The target is a phage tail protein from Pseudomonas, possibly a single domain of it.

Target sequence: MARAALNIVGKTGEKYFMDSMGGTDVDCYRKEVGVYCVTGSQGMVPYPPEDVGWGYTLHPSESRAEVETYFQDGLLTIYVTMRGAPYDLKTIITLHILVPDLPASQNPPIVSTTSAGDPQPLGDTAES

Starting binder sequence: SIRELLRRRRMFRYLFNVSFNQYRIVIRLKREEGLPIDKEEILFDASSYLRSMLLFEGERTGDREFLEHAEEAVEFFRERARRQ

In silico complex, binder last:
């Protein structure tokens, strides 16, 4: 399994740049207030004994929001609350997730994808 | 150099890109929503995130290059971001 970083727009649930070391067939949506769903992942990257922001990262302006994650049957669900109530983030949440590997013979460049900007892969090519 | 590390080390480049895209995304989202934009604060937050990821990855894997170059990478990140 490979690591990827998925950015979810808090207000809309849209994918906004995704950096992946493997597969990129990942989508997300906002199910309801404070609930975001992710398809195509293999769950959250296991974070270390020291929780220093590897599972998810909130923008500092919203660091008081509380986040719970749940993964079952290929669906990753993100629950966000503020003071106990469901809350739509005003910025982004970054999720560190596991995605399928790509075949070793395709050792792909890192791919950034988004609805808001150009992909900017940093591949290992002779021209780069 | 950091430019050489970005070319040679796939995980180093991955972590750099994750952080740099966060910087760009936050600015773009705040601009689109008409929210206040403090570029230096956003840059500080994104570069601090990069530092944390490089140090964590370096300690987890025993990779001295990540540990030894974390601060240099942050400076390179800040220089690149400010040119935009």
């Amino acid at each position: 399994m490979a690591r990827a970083a998925l950015n979810i727009v808090g207000k809309t649930g849209e994918k906004y740049f995704m950096d992946s070391m493997g597969g990129t067939d990942v989508d997300c949506y906002r199910k309801e207030v404070g609930v975001y769903c992710v398809t195509g992942s293999q769950g959250m990257v296991p974070y270390p004994p020291e929780d220093v922001g590897w599972g998810y990262t909130l923008h500092p302006s919203e660091s008081r929001a509380e986040v719970e994650t749940y993964f079952q049957d290929g669906l990753l669900t993100i629950y966000v609350t503020m003071r106990g109530a469901p809350y739509d983030l005003k910025t982004i949440i970054t999720l560190h997730i596991l995605v399928p590997d790509l075949p070793a013979s395709q050792n792909p460049p890192i791919v950034s994808t988004t609805s808001a900007g150009d992909p900017q892969p940093l591949g290992d090519t002779a021209e780069s | 150099s950091i430019r050489e590390l970005l070319r040679r080390r796939r995980m180093f480049r991955y972590l750099f890109n994750v952080s740099f895209n966060q910087y760009r995304i936050v600015i773009r989202l705040k601009r689109e929503e008409g929210l206040p934009i403090d570029k230096e604060e956003i840059l500080f937050d994104a570069s601090s995130y990069l530092r944390s990821m490089l140090l964590f990855e370096g300690e987890r894997t025993g990779d001295r290059e990540f540990l030894e170059h974390a601060e240099e990478a942050v400076e390179f990140f800040r220089e690149r971001a400010r040119r935009q």

All structures and binding effects described here are computed, and none of these binders has been made or assayed.

The first step mutates binder arginine 13 to threonine and phenylalanine 56 to glutamate. Arg13 packs on target Leu122 and hydrogen-bonds to its backbone, while Phe56 rests on target Pro48 and Trp54. In silico, the pair performs on par with the starting design, which remains the current lead. Thr13 only grazes target Ile110, and Glu56 packs against and hydrogen-bonds to target Trp54, suggesting that neither original side chain is essential.

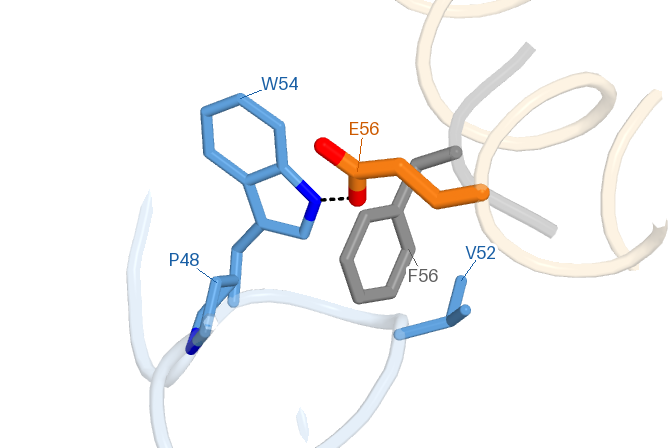
Phenylalanine 56 to glutamate near target Pro48, Val52 and Trp54, with the old side chain gray, the new one orange and target residues blue. These views use one predicted model apiece and draw its polar contacts as dashes; the description keeps to bonds found in a majority of the models.

Next comes isoleucine 25 to tyrosine, in the binder's first helix, where Ile25 lies against target Asn7, Tyr16, Phe17 and Ile92. This variant underperforms the current lead in silico and is dropped. Tyr25 keeps target Tyr16 and Ile92 but trades Asn7 and Phe17 for Val9. The binder shifts and loses contacts farther along the helix, so the ring may be hard to accommodate in this background.

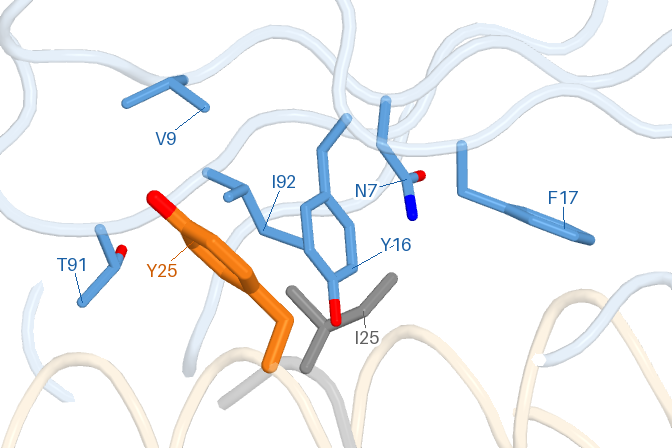
Isoleucine 25 to tyrosine among target Asn7, Val9, Tyr16, Phe17 and Ile92.

Step 3 changes phenylalanine 56 to threonine, removing the second-helix ring that covers target Pro48 and Trp54. The design holds level in silico and is not kept. Thr56 packs on target Val52 and Trp54, so a small side chain apparently suffices here.

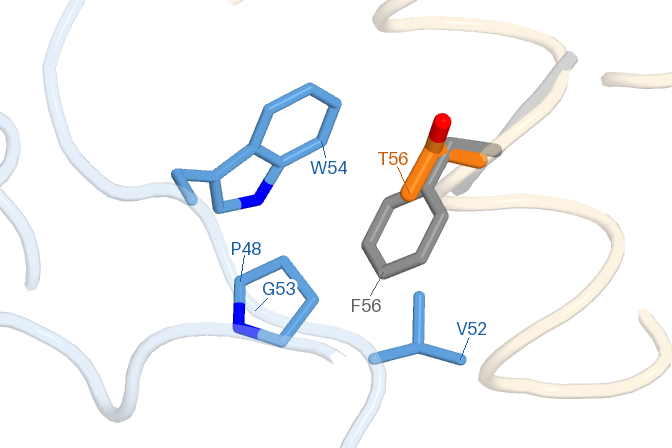
Phenylalanine 56 to threonine beside target Pro48, Val52 and Trp54.

Asparagine 21 to lysine is then paired with phenylalanine 56 to tyrosine. Binder Asn21 packs on target Phe17 and hydrogen-bonds to Asp19, and Phe56 sits on the target's Pro48 and Trp54. The result matches the current lead in silico, and neither mutation is retained. Lys21 stays on target Phe17 and forms a salt bridge with Asp19, while Tyr56 moves to target Val52. The charge pair may be worth little more than the hydrogen bond it replaces.

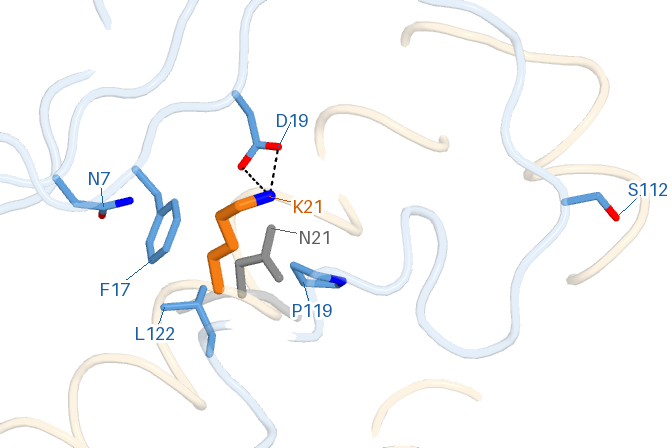
Asparagine 21 to lysine near target Asn7, Phe17 and Asp19.

Step 5 tests phenylalanine 56 to tyrosine alone, adding a hydroxyl to the ring that contacts target Pro48 and Trp54. Performance in silico is essentially unchanged, and the current lead stands. Tyr56 packs on target Val52 and Trp54 and hydrogen-bonds to the Val52 backbone. This neutral result implies that Lys21 also had little net effect.

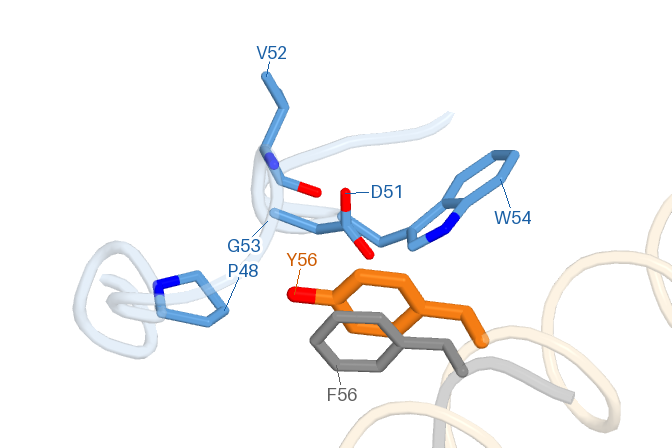
Phenylalanine 56 to tyrosine beside target Pro48, Val52 and Trp54.

Step 6 combines arginine 10 to glycine with phenylalanine 56 to leucine. Binder Arg10 packs on target Met21 and hydrogen-bonds to its backbone, and Phe56 meets target Pro48 and Trp54. The variant ties with the current lead in silico and is set aside. Gly10 hardly reaches target Met21, and Leu56 lies on target Val52 and Trp54. A new salt bridge from binder Arg60 to target Asp51 may offset the losses.

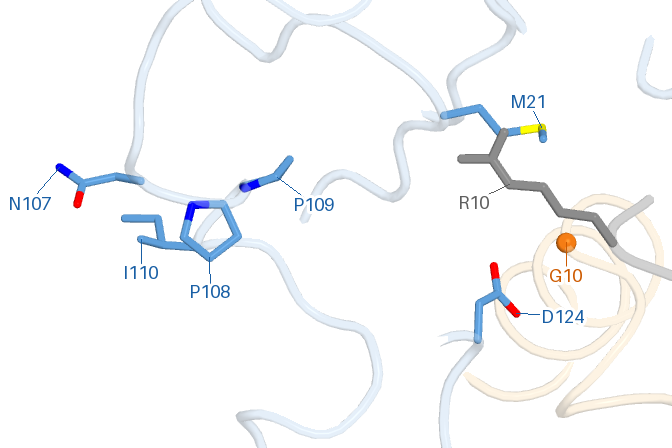
Arginine 10 to glycine near target Met21, Pro109 and Ile110.

The next mutations are arginine 28 to tryptophan and arginine 60 to lysine. Binder Arg28 packs on target Tyr16, while Arg60 sits near the like charge of target Arg3. In silico there is no appreciable difference, so both are discarded. Trp28 still lies on target Tyr16, and Lys60 packs on target Asp51 and Val52. Neither the larger ring nor the relocated charge seems to add much.

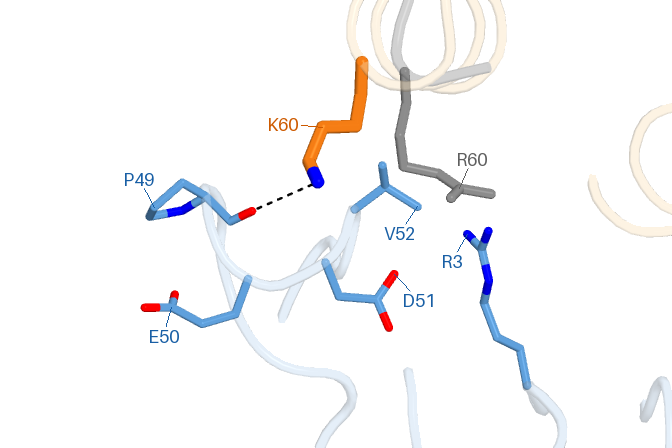
Arginine 60 to lysine near target Arg3, Asp51 and Val52.

Step 8 changes arginine 24 to tyrosine and arginine 28 to valine. Binder Arg24 only brushes target Phe17, and Arg28 rests on target Tyr16. This design also runs even in silico, leaving the current lead in place. Tyr24 gains packing on target Phe17 while Val28 nearly loses Tyr16, and the two effects may cancel.

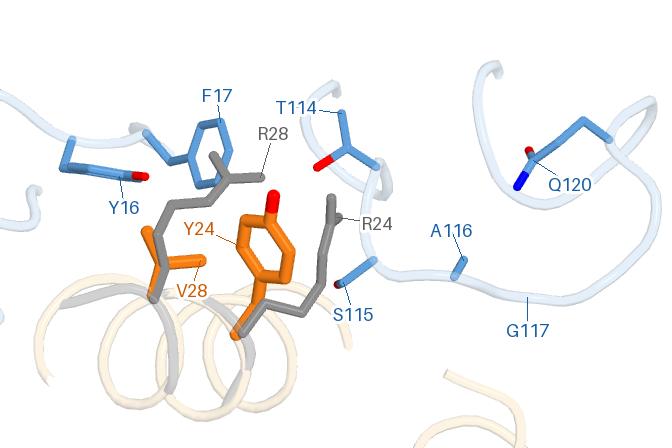
Arginine 24 to tyrosine and arginine 28 to valine near target Tyr16 and Phe17.

Tyrosine 14 to methionine is next combined with phenylalanine 56 to arginine. Binder Tyr14 packs on target Ala4, Asp19, Ser20 and Met21 and hydrogen-bonds to the Ala5 backbone, while Phe56 touches target Pro48 and Trp54. The pair outperforms the starting design in silico and becomes the current lead. Met14 spreads over target Arg3, Ala4, Ala5, Asp19 and Met21, and Arg56 packs on target Trp54. As the binder shifts, its Arg10 gains a salt bridge to target Asp19 and its Asn21 loses the hydrogen bond there. Flexible methionine may fit these strands better than a rigid ring, though neither mutation is tested alone.

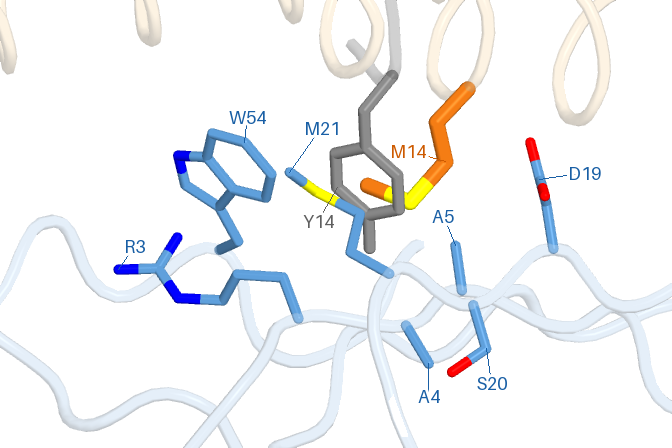
Tyrosine 14 to methionine among target Arg3, Ala4, Ala5, Asp19, Ser20 and Met21.

Step 10 introduces isoleucine 25 to tyrosine together with glutamate 59 to arginine. Binder Ile25 now contacts target Val9, Tyr16 and Ile92, and Glu59 has no consistent partner. In silico the variant outperforms the current lead, and both mutations are carried forward. Tyr25 keeps those contacts and adds target Thr91, while Arg59 reaches target Val52. Since tyrosine alone was unfavorable earlier, the gain may come from Arg59 or from a repositioned helix that now has room for the ring.

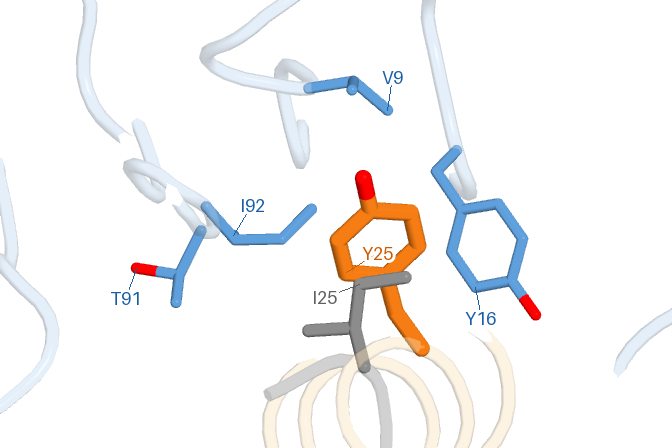
Isoleucine 25 to tyrosine among target Val9, Tyr16, Thr91 and Ile92.

Arginine 28 to phenylalanine and arginine 56 to threonine follow. Binder Arg28 is in slight contact with target Tyr16, and Arg56 packs on target Gly53 and Trp54. The design underperforms in silico by a wide margin and is rejected. Phe28 finds no stable partner, and Thr56 retains only target Trp54. Threonine at 56 and an aromatic at 28 were each tolerated earlier, so the cost may depend on the new background, and the contacts do not explain its size.

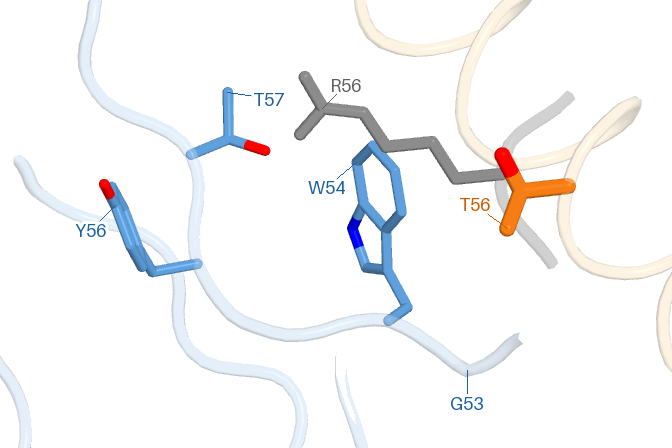
Arginine 56 to threonine near target Gly53, Trp54, Tyr56 and Thr57.

Step 12 mutates glutamate 57 to glutamine, at a second-helix position that forms a salt bridge with target Arg3. This change underperforms in silico, and the glutamate stays. Gln57 loses the bridge and merely skims target Trp54. Because the two side chains are similar in size, the negative charge is probably what matters.

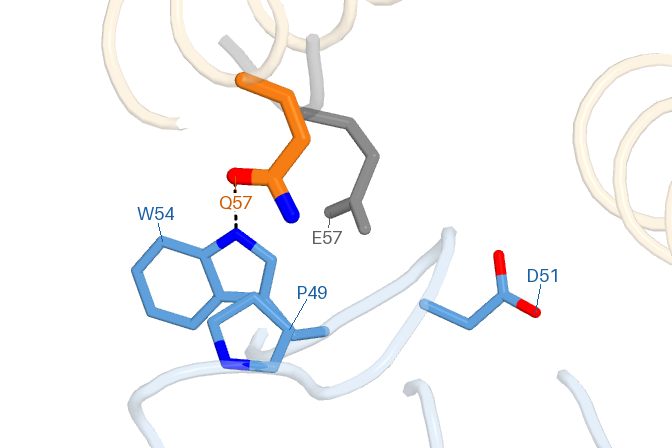
Glutamate 57 to glutamine near target Pro49, Asp51 and Trp54, with the old binder overlaid on the new pose.

Methionine 53 to leucine alters a binder residue packed against target Thr57 and His96. In silico it underperforms the current lead severely and is dropped. Leu53 keeps target His96 but exchanges Thr57 for Trp54, and binder Gln22 loses a hydrogen bond to target His59. The shorter, branched side chain may seat the helix less well on these strands.

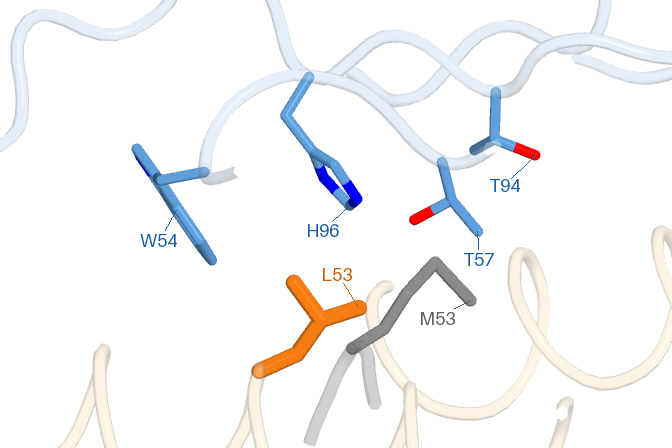
Methionine 53 to leucine among target Trp54, Thr57, Thr94 and His96.

Step 14 changes asparagine 21 to alanine, where binder Asn21 now packs only on target Phe17. The mutation outperforms the current lead in silico and is adopted. Ala21 preserves that contact, and binder Asn17 gains a hydrogen bond to target Asp19. Alanine favors helices, and it may help to remove an amide that no longer has a bonding partner on the target.

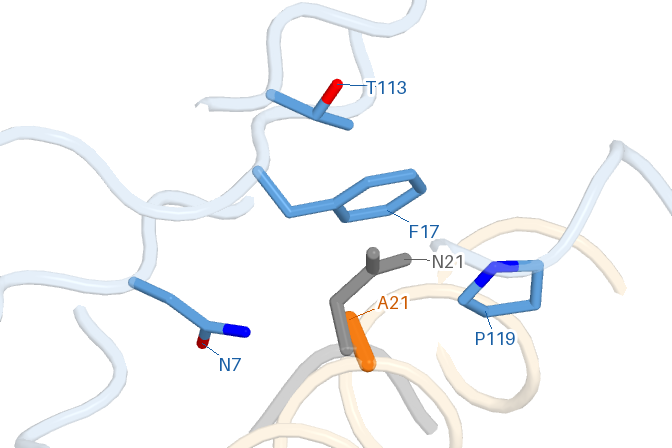
Asparagine 21 to alanine near target Asn7 and Phe17.

Glutamine 22 to asparagine is then joined with arginine 28 to glutamate. Binder Gln22 packs on target His59 and Ile92 and hydrogen-bonds to His59, while Arg28 lies on target Tyr16. The pair strongly underperforms in silico, and neither is kept. Asn22 holds only target Ile92, and Glu28 hydrogen-bonds to target Tyr16. Either the shortened amide or the charge reversal could be responsible.

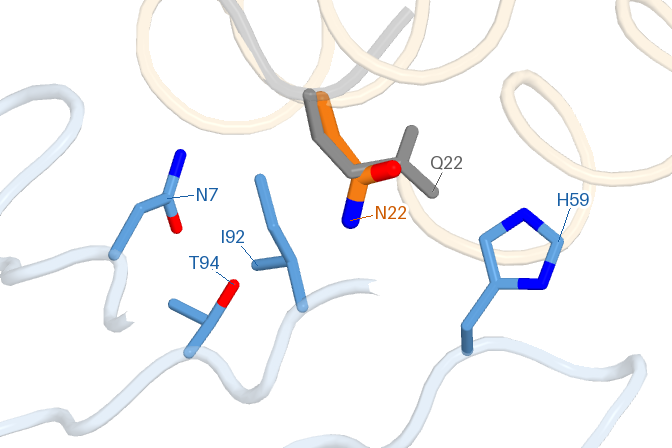
Glutamine 22 to asparagine among target Asn7, His59, Ile92 and Thr94.

Step 16 mutates valine 18 to tyrosine. Binder Val18 packs on target Ala5, Phe17 and Thr94, and its backbone hydrogen-bonds to target Asn7. The variant underperforms in silico by a large amount and is discarded. The binder adopts a different pose, in which Tyr18 has no lasting contact. The snug site against the target's strands probably cannot hold so large a ring.

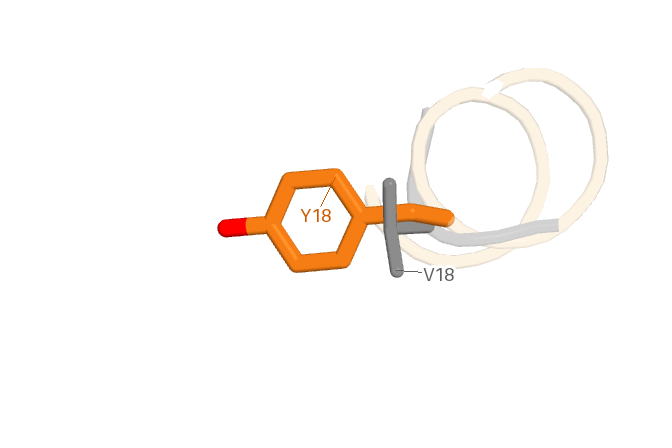
Valine 18 to tyrosine, with the old binder overlaid on the new pose and no target residue near enough to be drawn.

Valine 26 to methionine lengthens a binder side chain that scarcely reaches target His59. In silico this design outperforms the current lead and replaces it. Met26 packs on target His59 and Thr91, apparently filling a gap beside these loops. Binder Gln22 switches its hydrogen bond from target His59 to Thr94, and binder Tyr49 gains one to target His96, although binder Arg10 loses its salt bridge.

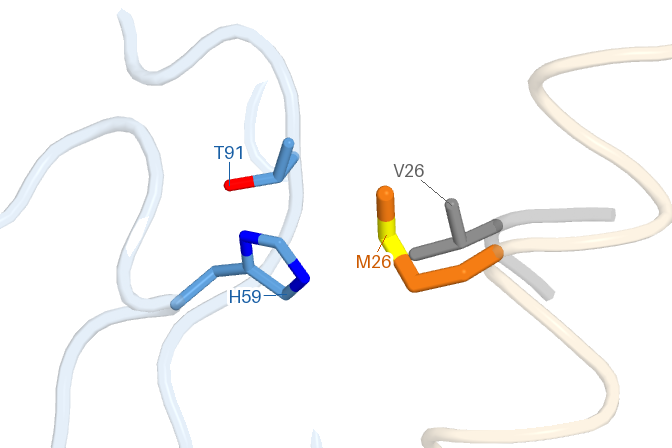
Valine 26 to methionine beside target His59 and Thr91.

Step 18 changes aspartate 45 to leucine, where the binder's second helix meets target Pro60. It markedly underperforms in silico, so Asp45 remains. Leu45 still packs on target Pro60, and binder Arg10 even regains its salt bridge to target Asp19. The contacts do not account for the loss.

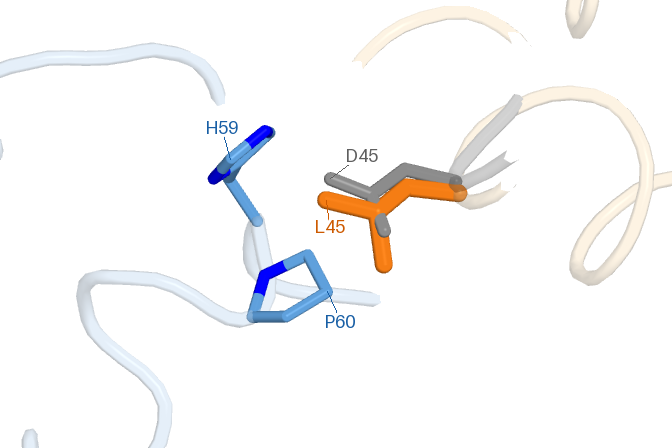
Aspartate 45 to leucine near target His59 and Pro60, with the old binder overlaid on the new pose.

Glutamine 22 to asparagine is next paired with tyrosine 49 to leucine. Binder Gln22 packs on target Ile92 and hydrogen-bonds to Thr94, while Tyr49 packs on target Thr57 and Thr94 and hydrogen-bonds to His96. The variant is comparable to the current lead in silico and is not adopted. Asn22 makes only faint contacts, and Leu49 moves onto target His59 and Pro60, which may compensate. Asn22 is thus tolerated here, hinting that Glu28 contributed to the earlier loss.

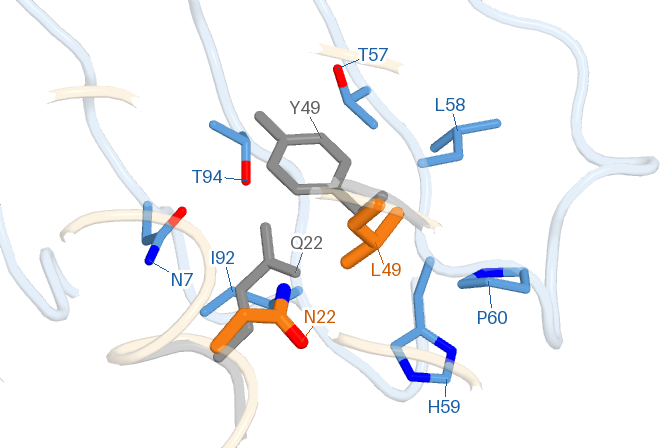
Tyrosine 49 to leucine and glutamine 22 to asparagine near target Thr57, His59, Pro60, Ile92 and Thr94, with the old binder overlaid on the new pose.

The best design is the one from step 17, carrying Met14, Ala21, Tyr25, Met26, Arg56 and Arg59. It far outperforms the starting design in silico, and its interface is predicted with confidence.

Final binder sequence: SIRELLRRRRMFRMLFNVSFAQYRYMIRLKREEGLPIDKEEILFDASSYLRSMLLREGRRTGDREFLEHAEEAVEFFRERARRQ

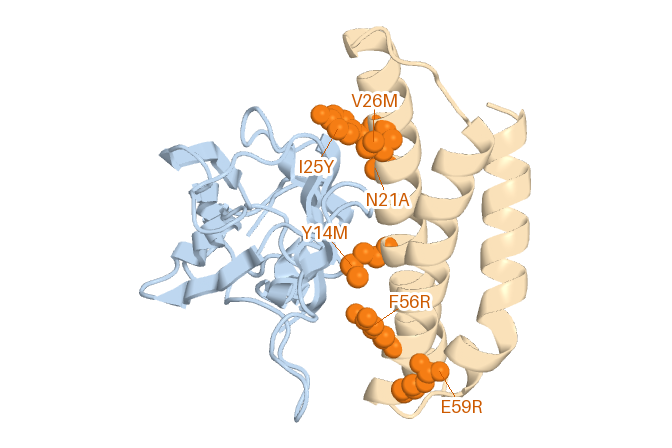
The final complex, with the target pale blue, the binder pale orange and side chains that differ from the start shown as orange spheres.

The predictions favor a binder whose first helix lays well-fitted, mostly nonpolar side chains across the target's strands. A compact valine at 18 and a small alanine at 21 suit the surface around target Phe17, and a longer methionine at 26 reaches target His59 and Thr91. Methionine at 14, over target Arg3, Ala4, Ala5 and Met21, and tyrosine at 25, by target Val9, Tyr16 and Ile92, also belong to the favored set, although each gained only alongside another mutation.

On the second helix, the predictions favor methionine at 53 against target His96, a negative charge at 57 opposite target Arg3, and aspartate at 45 beside target Pro60. Binder positions 28 and 56 accept varied side chains in the starting design, but their arginines are safer kept in the improved one. The changes to avoid are a bulky ring at 18, leucine at 45 or 53, and loss of the charge at 57.